# Side-chain swaps in a minibinder against cystatin-B

The target is cystatin-B from Pseudocrenilabrinae.

Target sequence: MADVICGGWSETKTADEQIQKICDNVKNQVEKETHENYVEFHAVEYRSQVVAGANYLIKVHVGGTSYLHLMVWQRLPCDGGQDALTGVQQHHHKDDPLVPF

Starting binder sequence: SEELLRRAEEALREYERSGADPELARLFTLVIEALRRGDREGYDRYFRELSAVFARKARTEPISALASDIYILLFQALAAQ

Structure prediction before any mutation:
């Protein structure tokens, strides 16, 4: 059983406080992209990729049976350190796998 | 942030026991030491180098999941500064 990362993306992991903070930082960007206002915005799972900074692919519960998949790029702190939303997929379900896009 | 750094240190010890890439292990250590002493110029410089080396290696070979975990923990620790 290999414990290495293929394509640079980690296995799916349970989201924690750090991942929720990333989601909160990009929530306004998500709302602008989707034209929605989210009352619930809870990170549940994620995958990460090492780039110049870090990429995160995050599953977010937004109420009922509706989930988003977010792609977020965190820049290096010495490069300004902002979280940038780089992609959003709407209308996902709880058990949909996190597939890089 | 102290919790992130502690977790990174534990993961680095495990990485070193499990056959670490010496170039990555050295850079992980340098970043951790700079964070511990509050040396902002140091940890910015070392982390930039670490990020470049890690990204280069990731393009050409599989990377240990543990090394990836350490990178992410240190990245988050820097971001919390």
């Amino acid at each position: 059983m290999a414990d290495v990362i293929c394509g640079g993306w980690s296995e799916t992991k349970t989201a924690d406080e750090q991942i929720q903070k990333i989601c909160d930082n990009v929530k306004n960007q998500v709302e602008k992209e989707t034209h929605e206002n989210y009352v619930e915005f809870h990170a549940v799972e994620y995958r990460s990729q090492v780039v110049a900074g870090a990429n995160y692919l995050i599953k977010v519960h937004v109420g009922g049976t509706s989930y988003l998949h977010l792609m977020v790029w965190q820049r290096l702190p010495c490069d300004g350190g902002q979280d940038a939303l780089t992609g959003v997929q709407q209308h996902h379900h709880k058990d949909d796998p996190l597939v890089p896009f | 942030s102290e919790e992130l750094l502690r977790r990174a240190e534990e993961a680095l010890r495990e990485y070193e026991r499990s056959g670490a890439d010496p170039e990555l292990a050295r850079l992980f250590t340098l970043v951790i030491e700079a964070l511990r002493r509050g040396d902002r110029e140091g940890y910015d410089r070392y982390f930039r180098e670490l990020s470049a080396v890690f990204a280069r290696k990731a393009r050409t070979e599989p990377i240990s999941a543990l090394a990836s975990d350490i990178y992410i923990l240190l990245f988050q620790a820097l971001a919390a500064q």

All structures and binding outcomes here are computed predictions, not measurements.

## Design 1: Tyr71Leu

Problem: Is Tyr71Leu, in the binder's fourth helix, an upgrade on the starting design?

Solution: No, it is a predicted downgrade. Leucine gives up an aromatic ring and a hydroxyl, but neither version is placed reliably on the target, so contacts cannot explain the loss. The start remains the reference, the best design so far.

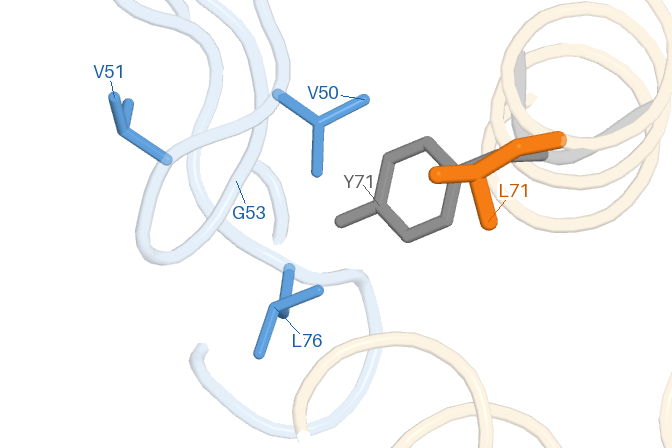
Tyr71Leu near target Val50, Val51, Gly53 and Leu76, with the old side chain gray, the new one orange and target residues blue. The close-ups each come from a single predicted structure, whose polar contacts are dashed; the text counts only contacts that most of the models share.

## Design 2: Asp69Ile

Problem: Tag the Asp69Ile variant as better, worse or a tie.

Solution: Worse, as modelled, so the reference stays. A helix 4 carboxylate becomes a branched hydrocarbon. The charge may matter, but both binding modes are too uncertain to tell.

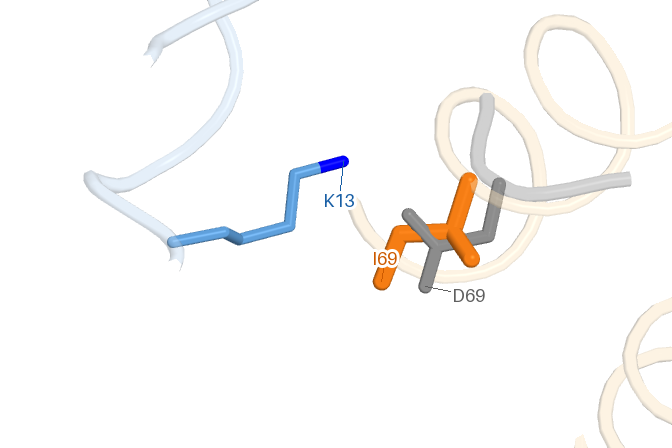
Asp69Ile with target Lys13.

## Design 3: Ser64Phe, Gln76Ser, Leu78Met, Ala79Asp

Problem: Would these four swaps make the binder hold the target any differently?

Solution: No, predicted binding is essentially unchanged, and the reference stays. A definite placement does emerge: Phe64, in the binder's loop, rests against target Ala2 and Val4. On helix 4, Met78 meets target Pro77, while Ser76 and Asp79 both graze target Gln18. These contacts bring no evident advantage.

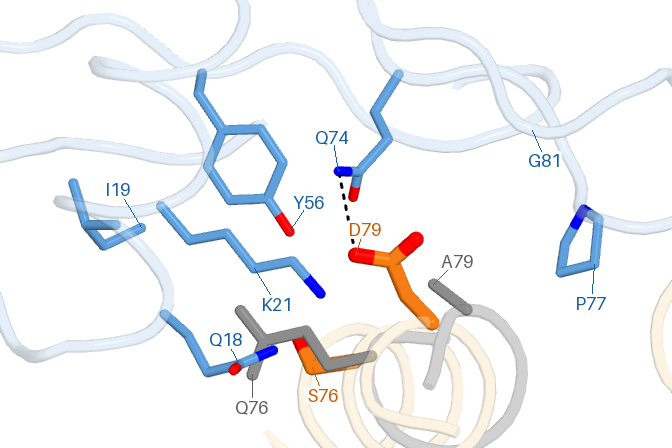
Gln76Ser and Ala79Asp near target Gln18, Lys21, Tyr56 and Gln74.

## Design 4: Asp44Asn

Problem: Could you check whether Asp44Asn gives the target a stronger partner?

Solution: It gives an equivalent one in the prediction and is not kept. Asn44, in helix 3, lies against target Cys78, but trading a charge for a similarly sized amide seems to matter little.

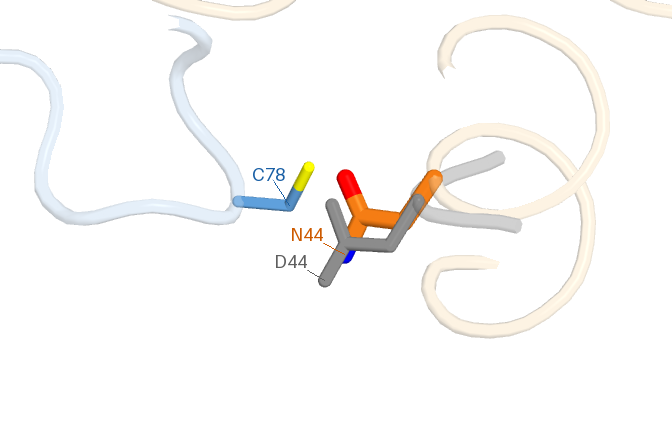
Asp44Asn beside target Cys78.

## Design 5: Ile72Met, Phe75Asp

Problem: Evaluate how Ile72Met with Phe75Asp affects the binder.

Solution: The pair is expected to underperform the reference and is dropped. Helix 4 gains a flexible methionine and exchanges an aromatic ring for a charge. Lost hydrophobic surface may be the cost, though there is no dependable complex to confirm it.

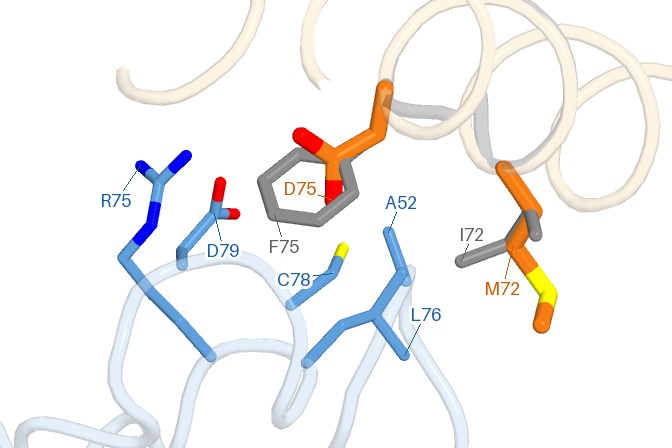
Phe75Asp and Ile72Met near target Ala52, Arg75 and Leu76, with the old binder laid onto the new pose.

## Design 6: Ala65Lys, Tyr71Val, Phe75Glu, Ala79Val

Problem: Is this set of helix 4 swaps an upgrade?

Solution: No, it is a computed downgrade, and the reference stands. Two aromatic rings go and two charges arrive, but with the binding mode unresolved, no particular contact can be blamed.

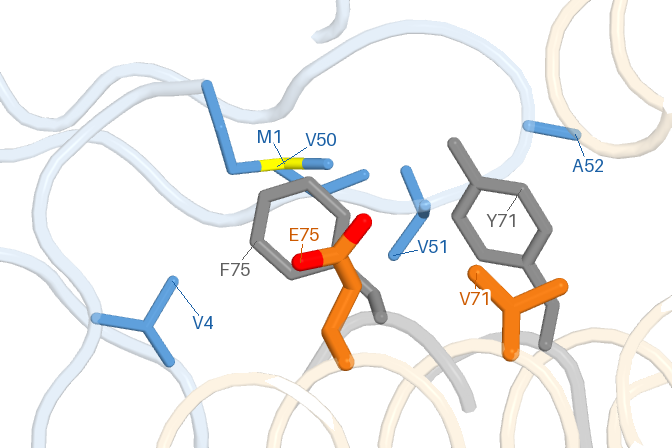
Phe75Glu and Tyr71Val near target Val4, Val50 and Val51, with the old binder overlaid on the new pose.

## Design 7: Ser51Lys, Phe54Leu, Ile63Glu, Ile72Leu

Problem: Tag this four-swap variant as better, worse or a tie.

Solution: Worse, by prediction, so it is set aside. Charges enter helix 3 and the following loop, and two hydrophobic side chains change shape. The binder's placement stays uncertain, leaving the cause open.

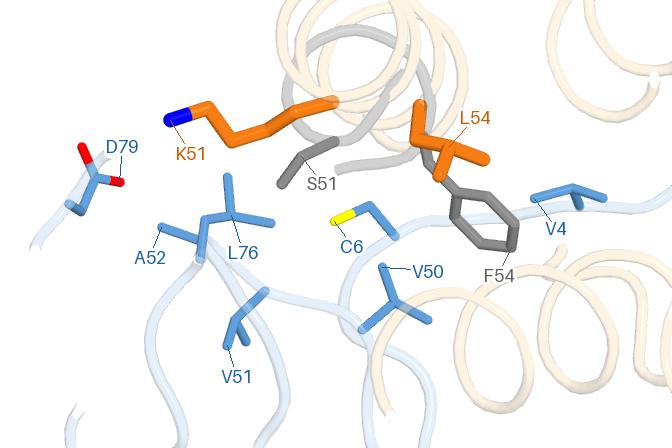
Ser51Lys and Phe54Leu near target Val50, Val51, Ala52 and Leu76.

## Design 8: Phe75Leu

Problem: Would Phe75Leu change how strongly the binder holds the target?

Solution: Yes, it is predicted to bind far more strongly. Where the reference has no settled position, this binder seats helix 4's Leu75 against target Gly53, Ala54, Gln74 and Pro77. That patch plausibly fits a compact hydrophobic side chain better than a broad ring. Phe75Leu is carried forward in the new reference.

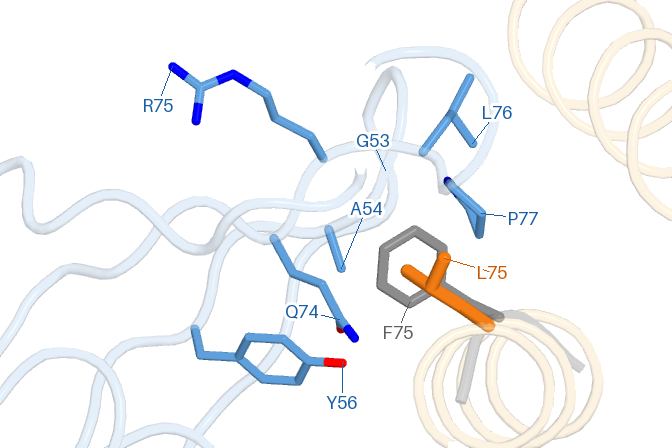
Phe75Leu among target Gly53, Ala54, Gln74 and Pro77.

## Design 9: Asp44Leu, Tyr71Glu

Problem: Could you check whether Asp44Leu with Tyr71Glu makes a stronger partner?

Solution: It makes a far weaker one, as modelled, and the reference holds. Binder Tyr71 leans on target Val50 and hydrogen-bonds to the backbone of target Val51 and Gly53; Glu71 keeps only the Val50 contact. The missing bonds are a likely cause, although binder position 44 also shifts its contact from target Cys78 to Pro77.

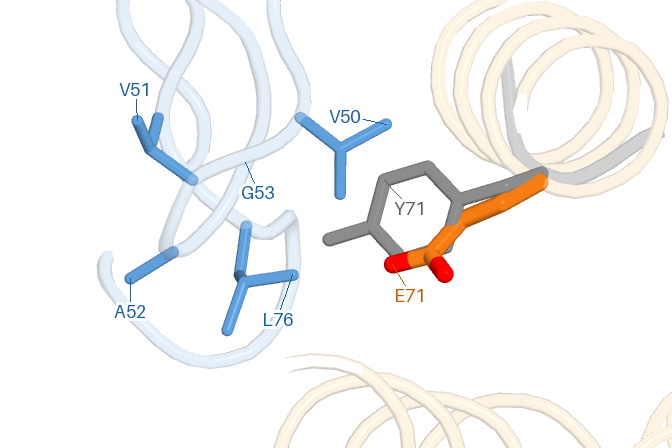
Tyr71Glu with target Val50, Val51 and Gly53.

## Design 10: Phe47Tyr, Ser51Met, Leu66Tyr, Gln76Ala

Problem: Evaluate these four swaps against the reference.

Solution: They are expected to underperform it by a wide margin, and none is kept. In the reference, helix 3's Phe47 and Ser51 touch target Leu76, while on helix 4 Gln76 meets target Gln18 and Leu66 has no lasting partner. The variant no longer docks convincingly. Crowding around target Leu76 is one possibility, but the effects cannot be separated.

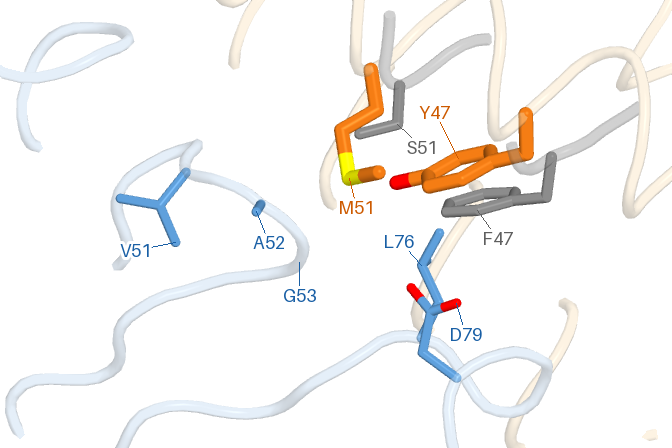
Ser51Met and Phe47Tyr near target Val51, Ala52 and Leu76.

## Design 11: Ser18Arg, Phe54Tyr

Problem: Is Ser18Arg with Phe54Tyr an upgrade?

Solution: Yes, a predicted upgrade. In helix 1, Arg18 just reaches target Met1, where serine had no stable contact. In helix 3, Tyr54 covers target Val50 as phenylalanine did, while binder Tyr71 loses its hydrogen bond to target Val51. These contacts do not readily explain the gain. Both swaps join the reference.

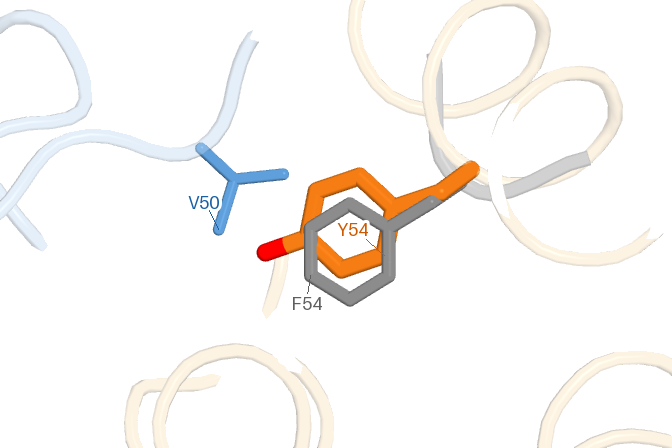
Phe54Tyr beside target Val50.

## Design 12: Ser68Met

Problem: Tag the Ser68Met variant as better, worse or a tie.

Solution: Far worse in the prediction, so the reference is unchanged. Ser68, in helix 4, only brushes target Val50, whereas methionine presses against target Ile5, Ser10 and Val50. Meanwhile, binder Ile72 loses its own Val50 contact. In this sequence, the longer side chain may disturb how the helix sits.

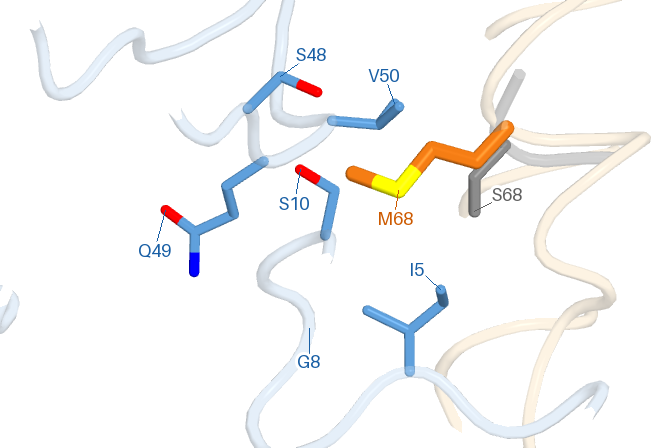
Ser68Met among target Ile5, Ser10 and Val50.

## Design 13: Arg18Ser, Pro62Arg, Ser64Ala, Leu75Phe

Problem: Would these four swaps leave binding any different from the reference?

Solution: Yes, computed binding is far weaker, and the swaps are discarded. No clear binding mode survives to preserve binder Leu75's packing or the light touches of Arg18 and Ser64 on target Met1 and Ala2. Design 8 makes the restored Phe75 the leading suspect, though losing the loop's rigid proline could contribute.

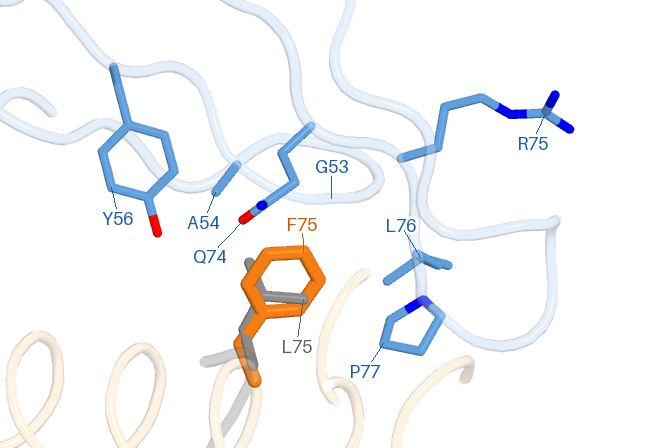
Leu75Phe among target Gly53, Ala54, Gln74 and Pro77.

## Design 14: Arg18Met, Phe47Ile

Problem: Could you check whether Arg18Met with Phe47Ile gives the target a stronger partner?

Solution: It gives a weaker one, by prediction, and is not adopted. Met18 loses arginine's faint contact with target Met1. Ile47 merely skims target Leu76 and Cys78, where phenylalanine sat against Leu76, and binder Leu75 loses target Gln74 and Pro77. This loosening may outweigh binder Tyr71's regained bond to target Val51 and Ile72's new contact with target Tyr56.

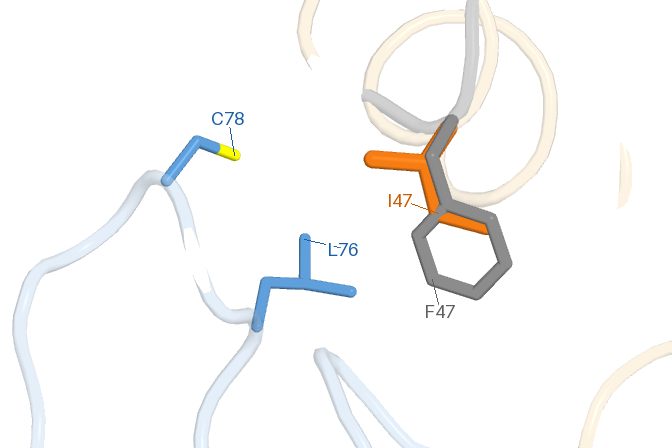
Phe47Ile with target Leu76 and Cys78.

## Design 15: Ala52Asp, Tyr54Trp

Problem: Evaluate the helix 3 swaps Ala52Asp and Tyr54Trp.

Solution: The variant is expected to match the reference, which stays. Neither residue at binder position 52 engages the target consistently, and Trp54 keeps the contact with target Val50. Binder Tyr71 regains its bond to target Val51 while binder Arg7 loses a salt bridge to target Asp16, changes that may offset each other.

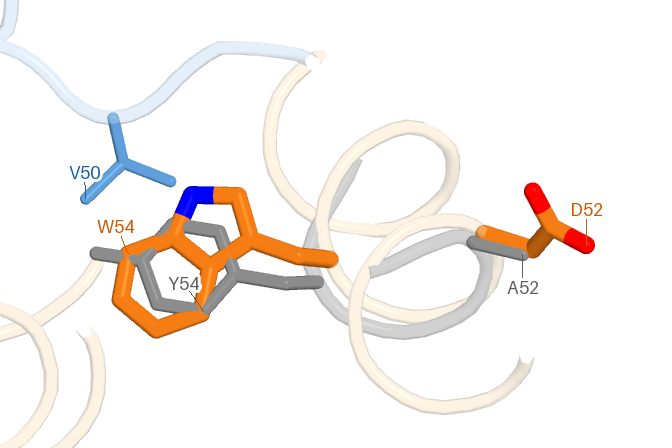
Tyr54Trp and Ala52Asp with target Val50.

## Design 16: Ser64Thr

Problem: Is Ser64Thr an upgrade?

Solution: No, it is modelled as more of a sidegrade and is not retained. This loop position's glancing contact moves from target Ala2 to Asp3 and Val4. Binder Ile63 gains a backbone-to-backbone hydrogen bond with target Ile5, apparently with little net benefit.

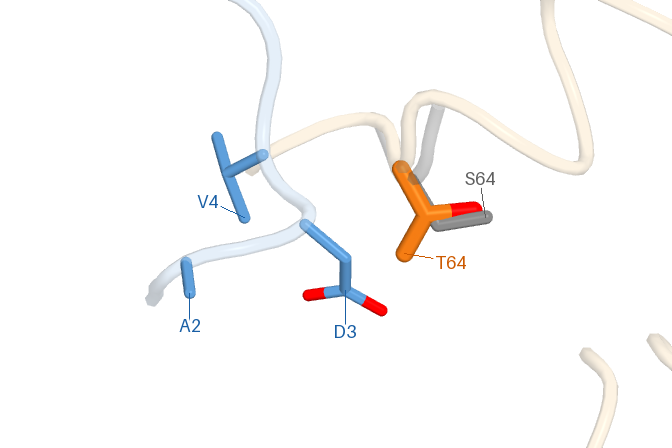
Ser64Thr near target Ala2, Asp3 and Val4.

## Design 17: Asp44Lys, Ala55Met, Ser64Pro, Ser68Met

Problem: Tag this combination as better, worse or a tie.

Solution: Better, as predicted, and all four swaps enter the reference. On helix 3, Lys44 adds target Pro77 to the existing Cys78 contact, and Met55 reaches target Val51 and Ala52, where alanine had no regular partner. Pro64 lightly touches target Asp3, Val4 and Ile5 instead of Ala2 and may stiffen the loop. Binder Phe47 gains target Pro77, and binder Ser51 and Tyr71 gain hydrogen bonds to target Val51's backbone, though Arg7's salt bridge to target Asp16 goes.

Met68 makes the same contacts as in design 12, and binder Ile72 again loses target Val50, so that loss alone cannot decide the outcome. The accompanying swaps may accommodate methionine or outweigh its cost; none can be credited individually.

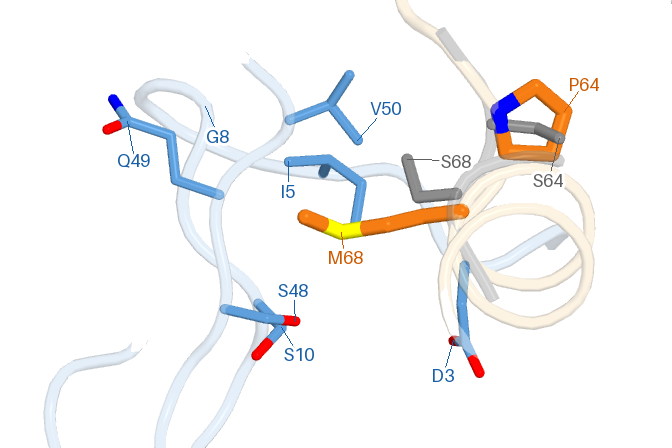
Ser68Met and Ser64Pro near target Asp3, Ile5, Ser10 and Val50.

## What the target wants from a binder

Design 17 is the overall best, predicted to bind far better than the start, with a confidently modelled interface. It carries Ser18Arg, Asp44Lys, Phe54Tyr, Ala55Met, Ser64Pro, Ser68Met and Phe75Leu.

Final binder sequence: SEELLRRAEEALREYERRGADPELARLFTLVIEALRRGDREGYKRYFRELSAVYMRKARTEPIPALAMDIYILLLQALAAQ

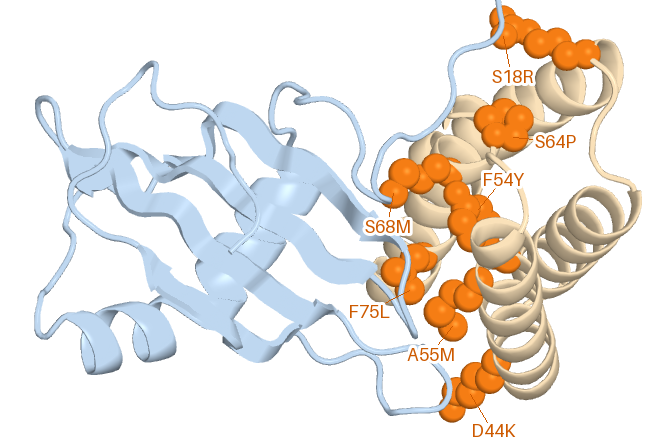
The final complex, with the target pale blue, the binder pale orange and side chains that differ from the start as orange spheres.

The predictions most clearly favor leucine at binder position 75, nestled against target Gly53, Ala54, Gln74 and Pro77. Also on helix 4, they favor Tyr71, which combines packing on target Val50 with hydrogen bonds to the target backbone, and Asp69, which forms a salt bridge with target Lys13 in the final complex.

On helix 3, combined swaps suggest phenylalanine at 47 against target Leu76 and Pro77, an aromatic ring at 54 over target Val50, and a small hydrogen-bonding residue at 51. Lys44, Met55, Pro64 and Met68 are supported only as a group. Binder Ile63 and Ala65 hold target Ile5 and Asp3 through backbone hydrogen bonds.

The predictions disfavor phenylalanine at 75, replacing Tyr71, isoleucine at 69, and Met68 introduced alone. Acidic residues at 71 or 75 also look unfavorable, though they appear only alongside other swaps.